# Shaping a minibinder for a replicative DNA helicase

How does a small helical protein hold a surface where greasy side chains alternate with charged ones? This site on the replicative DNA helicase of Frischella perrara offers leucines and isoleucines to cover, with acids and lysines alongside that need water or a polar partner.

Target sequence: MSKSIHSTEVEQAIIGSILINNELIDNTVDLTDDDFYLTQHKIIFSAILNLVNNSKNADIITVLEALTDAQLKSCGGIAYIAELTKIPSTLNFQHYFSILRNYTKARKINTIINYSLKELSNLVFIDVNSSDQLDAKIETDLLNFITNFMKK

Starting binder, 94 residues: SEIVARVIKNIFRLIRRGLRAARRHIEDPDNKREAADIFELVYDHTKEEIQELLERHGLDDERVQEVIRESEREFSRDMREFREEVERELRRRR

Predicted structure:
């Protein structure tokens, strides 16, 4: 869904930078496929992460070899992966990583509140008591997210 | 329309409560700045999504837009206060 909270350019810059220099993964804290909104980026990054976790180099060739034919088709093929490495990418890597992580956290917060948006979208308006219970649950979930997943 | 306006007001109020909770629980001013950026992204996205839904369903009327404008003023005030606090705290560390 192109309307969700993400930046394609930031996601591309992160993946491209790591393909050029795998050591950049070590400069991140728990970077996972959840930090990427776009499915093609989740597929490519999961392959990169698996290679690195098995002490293998992740480059265009090894990533292509690690993907099934279906996965390769889903991520846009060799042309897309090759294009990611053409991004001038190592300047400001930490800045791009910070932005990527902010989008991840914003998406998680949006998911917590999205139930109220779903009610509006479906034109289903619940009574006052049900609405108050929903608001209390969402507020509790937001507080838990802030306490557990945002840096103190 | 009254029910729609109330639902919209509650959505924005929850976002503001989240921002205020972040302000209370986060201590490091760099992390506070990050939280402000995150809640601004959430707010902007939510406003866009609501406007699109209102337009698609023909629910956009003056009462609803008044609620949106009021909610935006309230959020902007809370955000400005939070960011000013962050800037003061960053200066004290230098």
């Amino acid at each position: 869904m192109s309307k969700s909270i993400h930046s394609t350019e930031v996601e591309q810059a992160i993946i491209g930078s790591i393909l050029i220099n795998n050591e950049l993964i070590d400069n991140t804290v728990d970077l996972t496929d959840d930090d990427f909104y776009l499915t093609q980026h989740k597929i490519i990054f999961s392959a990169i992460l698996n290679l690195v976790n098995n002490s293998k180099n992740a480059d265009i060739i090894t990533v292509l070899e690690a993907l099934t034919d279906a996965q390769l088709k889903s991520c846009g093929g060799i042309a897309y992966i090759a294009e990611l490495t053409k991004i001038p990418s190592t300047l400001n890597f930490q800045h791009y990583f910070s932005i990527l992580r902010n989008y991840t956290k914003a998406r998680k917060i949006n998911t917590i509140i999205n139930y109220s948006l779903k009610e509006l979208s479906n034109l289903v308006f619940i009574d006052v008591n049900s609405s108050d219970q929903l608001d209390a649950k969402i507020e509790t979930d937001l507080l838990n997210f802030i306490t557990n997943f945002m840096k103190k | 329309s009254e029910i729609v306006a109330r639902v919209i007001k509650n959505i924005f109020r929850l976002i503001r409560r989240g921002l205020r909770a972040a302000r209370r629980h986060i201590e490091d001013p760099d992390n506070k700045r990050e939280a402000a950026d995150i809640f601004e992204l959430v707010y902007d996205h939510t406003k866009e999504e609501i406007q699109e839904l209102l337009e698609r369903h023909g629910l956009d009327d003056e009462r609803v837009q008044e609620v949106i404008r009021e909610s935006e003023r309230e959020f902007s005030r809370d955000m400005r206060e939070f960011r000013e606090e962050v800037e003061r705290e960053l200066r004290r560390r230098r």

Every structure and binding effect here comes from computation, not measurement. All mutations are in the binder. Each mutant is built from and compared with the incumbent, the best design so far, and is discarded unless it takes over that role.

## Phe21 and Tyr42

Q: With phenylalanine in place of Ala21 and tyrosine in place of Val42, where does the mutant land relative to the incumbent?

A: Far below it in predicted binding. Ala21 grazes target Leu143 and Ile146, while Val42 rests against target Ala106 and Ile109. The mutant cannot be placed reliably, perhaps because one or both rings lack room.

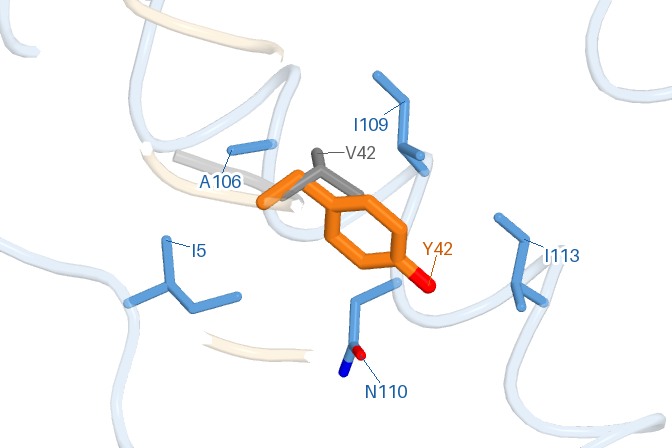
Tyrosine in place of Val42 near target Ala106 and Ile109, with the old side chain gray, the new one orange and target residues blue. These views use one predicted model apiece and draw its polar contacts as dashes; the description keeps to bonds found in a majority of the models.

## Asp25 and Phe57

Q: Is the mutant with aspartate in place of His25 and phenylalanine in place of His57 a worse binder?

A: Yes, it is predicted to be far worse, with no dependable binding arrangement. His25 brushes target Leu143 and Ile146, a greasy setting for an acid. His57 hydrogen-bonds to the backbone of target Ser121, which a phenyl ring cannot do. Either change could be responsible.

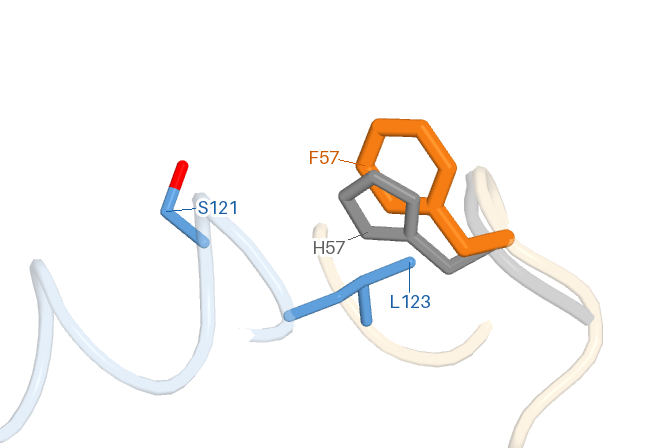
Phenylalanine in place of His57, laid onto the earlier design's pose, beside target Ser121 and Leu123.

## Phe3 and Trp6

Q: Do phenylalanine in place of Ile3 and tryptophan in place of Arg6 compromise binding?

A: Yes, predicted binding is badly compromised. In the first helix, Ile3 leans on target Phe125 and Arg6 on target Val128. Aromatic rings might seem suited to those partners, but no credible complex emerges to show what goes wrong.

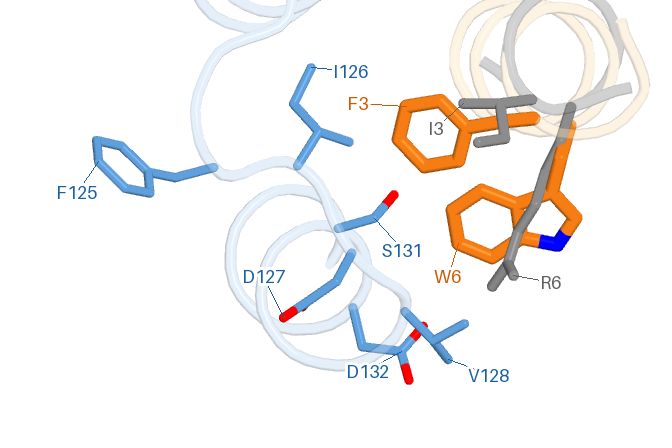
Phenylalanine in place of Ile3 and tryptophan in place of Arg6, near target Phe125 and Val128.

## His17 and Glu38

Q: Are histidine in place of Arg17 and glutamate in place of Ile38 likely to make the binder stickier?

A: No, likely much less sticky, and its position becomes uncertain. Arg17 forms a salt bridge with target Glu139 that the shorter, mostly neutral histidine would struggle to keep. Ile38 nestles against target Asn102, Lys105 and Ala106, where glutamate might partly bury a charge.

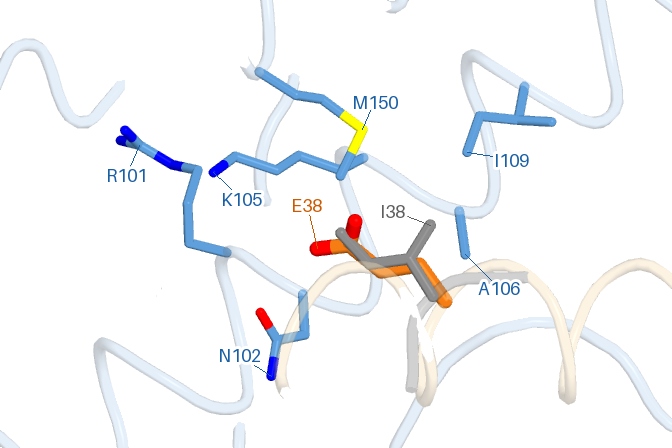
Glutamate in place of Ile38, near target Asn102, Lys105 and Ala106.

## Met22 and Phe59

Q: Where do methionine in place of Ala22 and phenylalanine in place of Leu59 put the mutant?

A: Far below the incumbent, by prediction. Ala22 sits against target Ile146, and Leu59, in a loop, skims target Leu123. Both replacements are larger, so crowding is plausible, though no trustworthy structure confirms it.

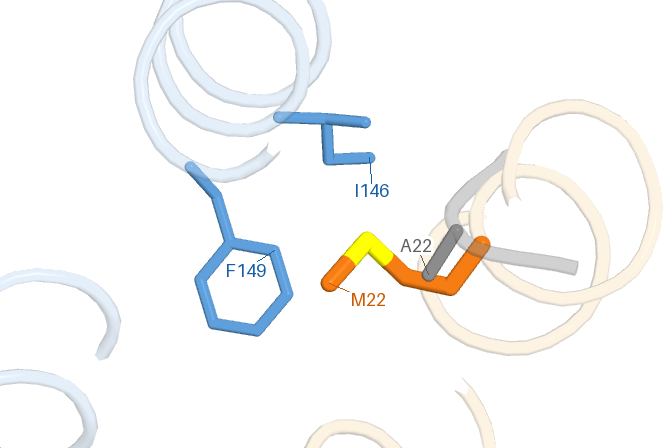
Methionine in place of Ala22, near target Ile146 and Phe149.

## Val14 and Pro21

Q: Is binding worse with valine in place of Leu14 and proline in place of Ala21?

A: Yes, far worse in the model, which finds no convincing fit. Leu14 reaches target Asp135 and Ile138, and valine may fall short. Proline lacks the backbone hydrogen a helix needs, so it could distort the first helix near target Leu143.

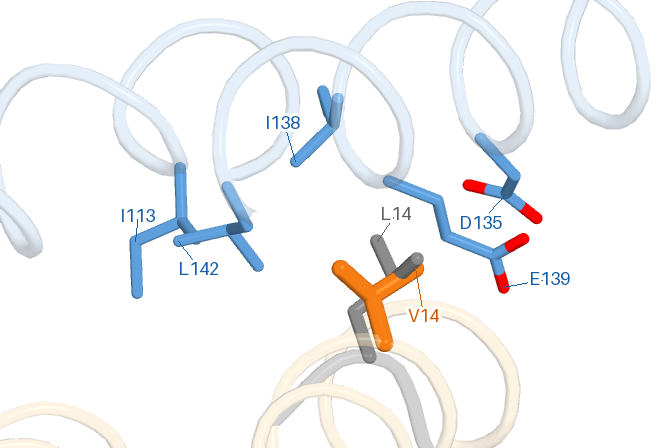
Valine in place of Leu14, near target Asp135 and Ile138.

## Phe8 and Asn37

Q: Can you tell me if phenylalanine in place of Ile8 and asparagine in place of Asp37 compromise binding?

A: They do, severely, according to the prediction. Ile8 only grazes target Leu120, whereas Phe8 settles against it and target Leu117. Asn37 gives up the aspartate's faint touch on target Asn102. These contacts do not explain the drop.

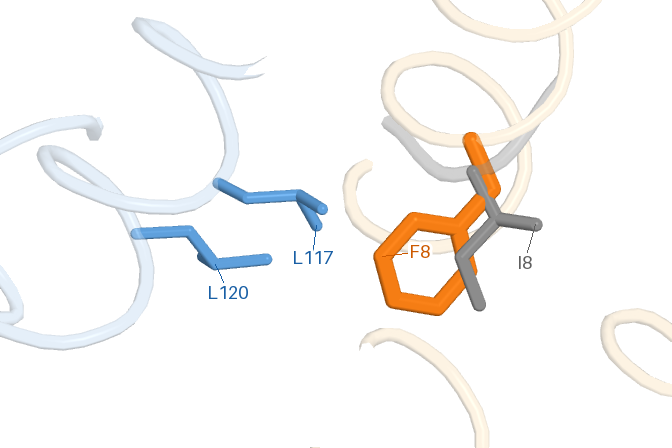
Phenylalanine in place of Ile8, beside target Leu117 and Leu120.

## Arg10 and Val38

Q: Are arginine in place of Asn10 and valine in place of Ile38 likely to make the binder stickier?

A: Yes, likely stickier, and this mutant becomes the incumbent. Asn10 hydrogen-bonds to target Asp135. The longer, positive Arg10 forms salt bridges with target Asp135 and Glu119 and hydrogen-bonds to target Ser131. Val38 keeps the isoleucine's partners and adds target Met150, which binder Ile26 now meets too. Charge pairing is an appealing explanation, but either mutation may contribute.

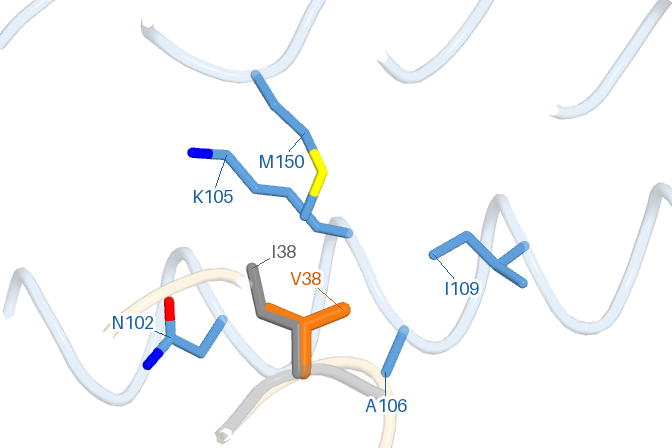
Valine in place of Ile38, near target Asn102, Lys105, Ala106 and Met150.

## Phe18 and Ser37

Q: With phenylalanine in place of Gly18 and serine in place of Asp37, where does the mutant land?

A: Far below the incumbent in predicted binding. Gly18 lies lightly by target Leu142 and Ile146. Phe18 presses on target Ile109, Ile112 and Leu142, but the binder shifts and Arg10 loses target Ser131 and Asp135. The ring may act as a wedge. Ser37 has no lasting target contact, and since both mutants lacking Asp37 fare badly, that loss may also matter.

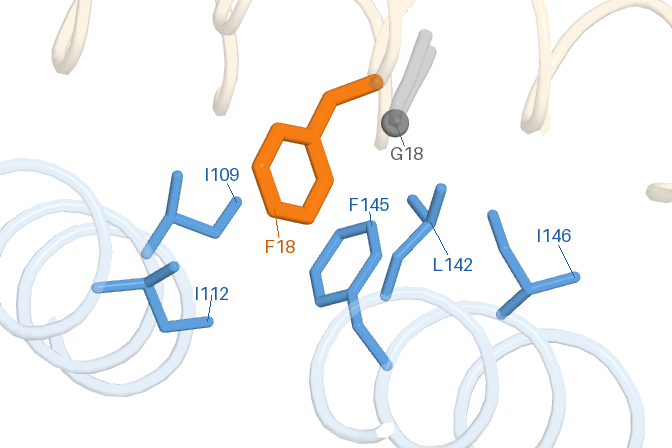
Phenylalanine in place of Gly18, among target Ile109, Ile112 and Leu142.

## Val3 and Lys42

Q: Is the mutant with valine in place of Ile3 and lysine in place of Val42 a worse binder?

A: Yes, it is expected to be far worse, and it cannot be positioned with confidence. Valine shortens the side chain meeting target Phe125, while lysine brings length and charge to target Ala106 and Ile109. Alongside the tyrosine result, this suggests position 42 prefers something compact and nonpolar.

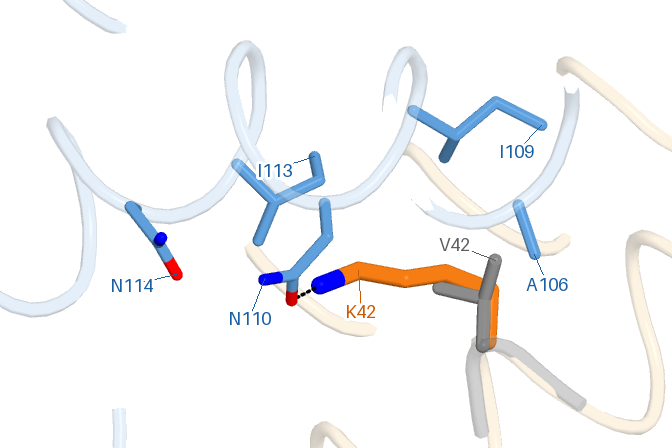
Lysine in place of Val42, near target Ala106 and Ile109.

## Gln10 and Phe53

Q: Do glutamine in place of Arg10 and phenylalanine in place of Leu53 compromise binding?

A: Yes, the computed loss is large, and no reliable arrangement remains. Neutral glutamine cannot reproduce the salt bridges to target Glu119 and Asp135. Phenylalanine may also fit poorly where Leu53 meets target Leu120 and Ser121.

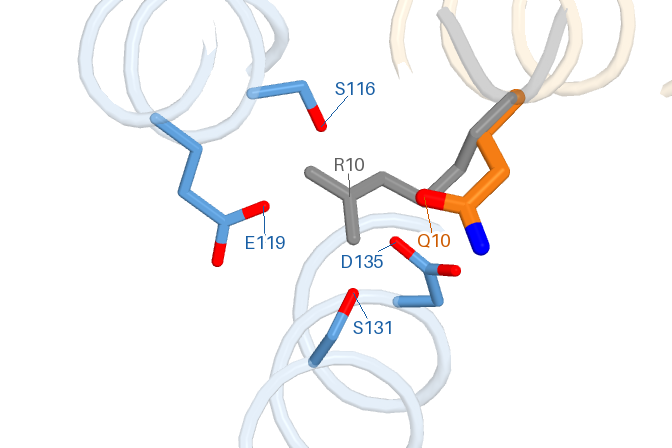
Glutamine in place of Arg10, near target Glu119, Ser131 and Asp135.

## Arg31 and Lys53

Q: Are arginine in place of Asn31 and lysine in place of Leu53 likely to make the binder stickier?

A: No, likely about unchanged, so the incumbent stays. Arg31 keeps the asparagine's contact with target Lys151 and Lys152 and adds a hydrogen bond to the latter's backbone, but binder Glu27 loses its hold on that lysine. Lys53 keeps target Ser121 and lets go of Leu120. Gains and losses may cancel.

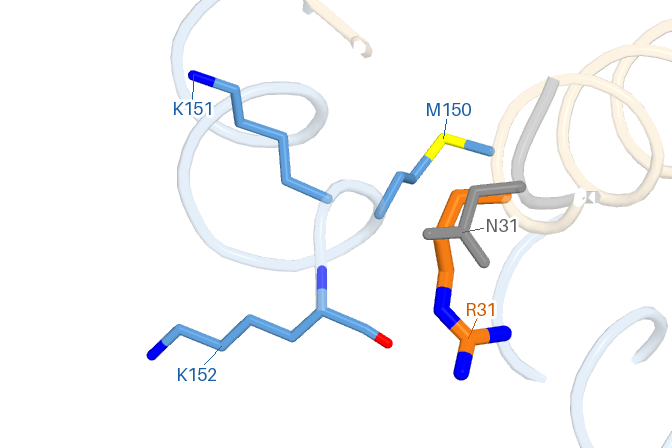
Arginine in place of Asn31, beside target Lys151 and Lys152.

## Phe4 and Asn53

Q: Where do phenylalanine in place of Val4 and asparagine in place of Leu53 put the mutant?

A: Above the incumbent in predicted binding, so both carry forward. Val4 hardly reaches target Leu120 and Phe125, whereas Phe4 lies against both and Leu123, covering a greasy patch. Asn53 retains the leucine's partners and hydrogen-bonds to the backbone of target Ser121. Binder Arg10 also gains a hydrogen bond to target Ser116, though binder Ile50 leaves target Leu120. The credit cannot be divided between the mutations.

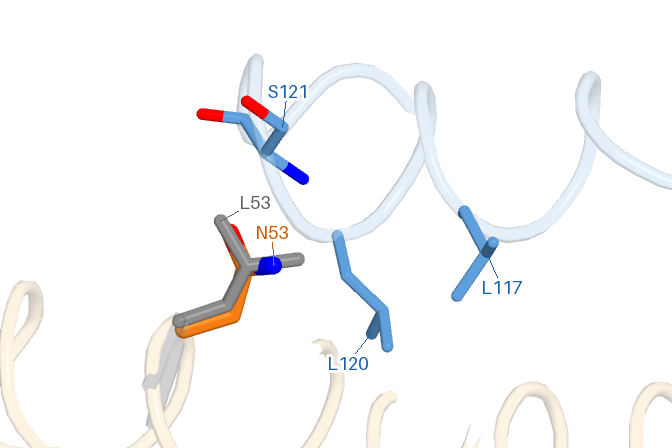
Asparagine in place of Leu53, beside target Leu120 and Ser121.

## Glu10 and Val11

Q: Is binding worse with glutamate in place of Arg10 and valine in place of Ile11?

A: Yes, far worse by prediction. Glu10 forfeits the arginine's polar network and puts negative charge near target Asp135, where repulsion is likely. Val11 keeps target Leu117 but loses Ser116. Elsewhere, binder Phe4 slips off target Leu123 and Phe125, and binder Arg13 loses its salt bridge to target Asp135.

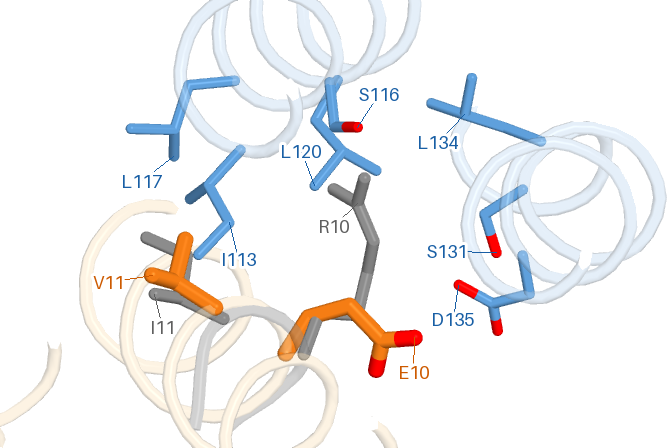
Glutamate in place of Arg10 and valine in place of Ile11, near target Ser116, Leu117 and Asp135.

## Asp26 and Lys27

Q: Can you tell me if aspartate in place of Ile26 and lysine in place of Glu27 compromise binding?

A: Yes, predicted binding is weaker. In the loop between the helices, Asp26 trades contact with target Ile146 and Lys152 for Met150. Glu27 holds target Lys152 through a salt bridge and a backbone hydrogen bond; Lys27 has no steady partner, plausibly because like charges repel. Binder Asp28 also loses its backbone bond to that lysine.

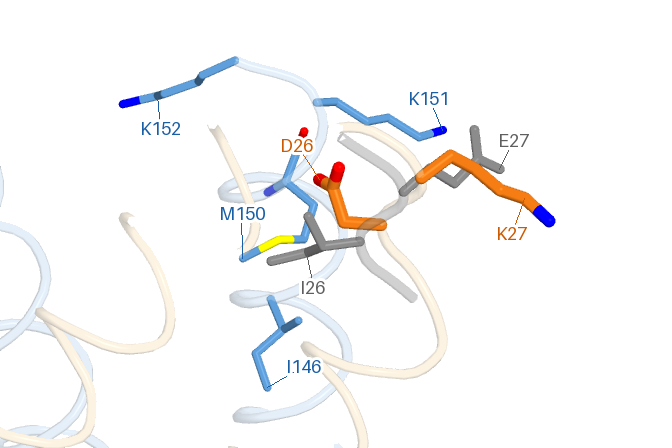
Aspartate in place of Ile26 and lysine in place of Glu27, near target Ile146, Met150 and Lys152.

## Ile6 and Trp41

Q: Are isoleucine in place of Arg6 and tryptophan in place of Leu41 likely to make the binder stickier?

A: No, likely far less sticky, with no believable complex. Arg6 now just brushes target Ile126 and Val128, while Leu41 fits against target Asn102, Tyr103 and Ala106. Tryptophan may be too bulky there, although both mutants that replace Arg6 do poorly.

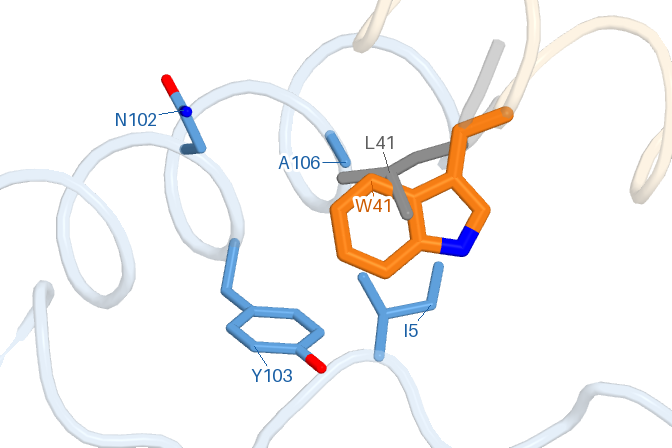
Tryptophan in place of Leu41, near target Asn102, Tyr103 and Ala106.

## Ile10 and Asp49

Q: With isoleucine in place of Arg10 and aspartate in place of Glu49, where does the mutant land?

A: Below the incumbent in predicted binding. Ile10 touches target Leu120 but cannot supply the arginine's salt bridges or hydrogen bonds. The shorter Asp49 still meets target Ser2 but loses the hydrogen bond to it and the contact with target Leu117. Binder Phe4 leaves target Leu123 and Phe125. New salt bridges from binder Arg17 and Arg24 apparently do not compensate.

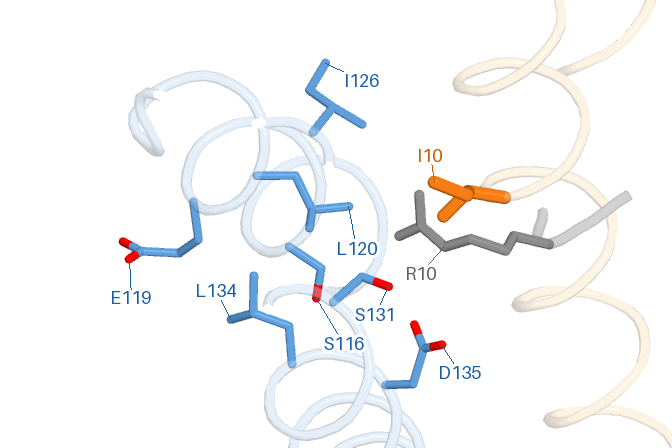
Isoleucine in place of Arg10, near target Glu119, Leu120 and Asp135.

## What this target wants

The best design, with a confidently modelled interface, carries phenylalanine in place of Val4, arginine in place of Asn10, valine in place of Ile38 and asparagine in place of Leu53.

Final sequence: SEIFARVIKRIFRLIRRGLRAARRHIEDPDNKREAADVFELVYDHTKEEIQENLERHGLDDERVQEVIRESEREFSRDMREFREEVERELRRRR

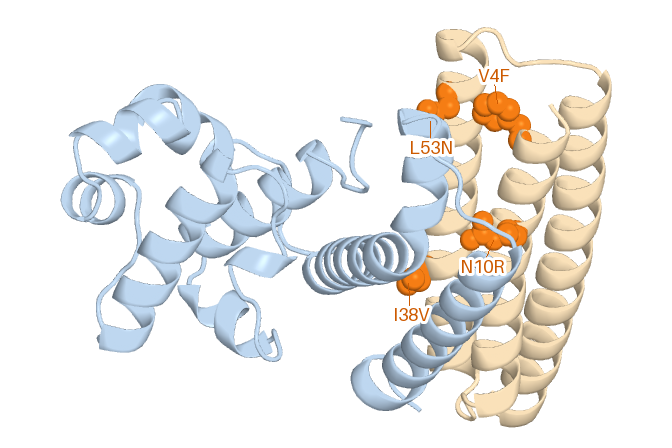
The whole final complex, with the target pale blue, the binder pale orange and side chains that differ from the start as orange spheres.

Because the mutations come in pairs, single-position preferences are inferences. The predictions favor nonpolar cover from binder Ile3, Phe4 and Val7 over the patch formed by target Leu120, Leu123 and Phe125. They also favor modestly sized nonpolar residues at binder positions 14, 22, 38, 41 and 42, along the target's helices.

Around these, they favor matched polar groups: binder Arg10, Arg13 and Arg17 facing target Glu119, Asp135 and Glu139; binder Glu27 at target Lys152; and hydrogen-bond donors at binder positions 53 and 57 for the backbone of target Ser121.

They disfavor removing the positive charge at binder position 10, reversing the charge at 27, and adding charge at 38 or 42. Extra bulk at 18, 21, 22, 41 or 42 and proline in the first helix also accompany large predicted losses, as does replacing binder Arg6 or Asp37, despite their slight contacts.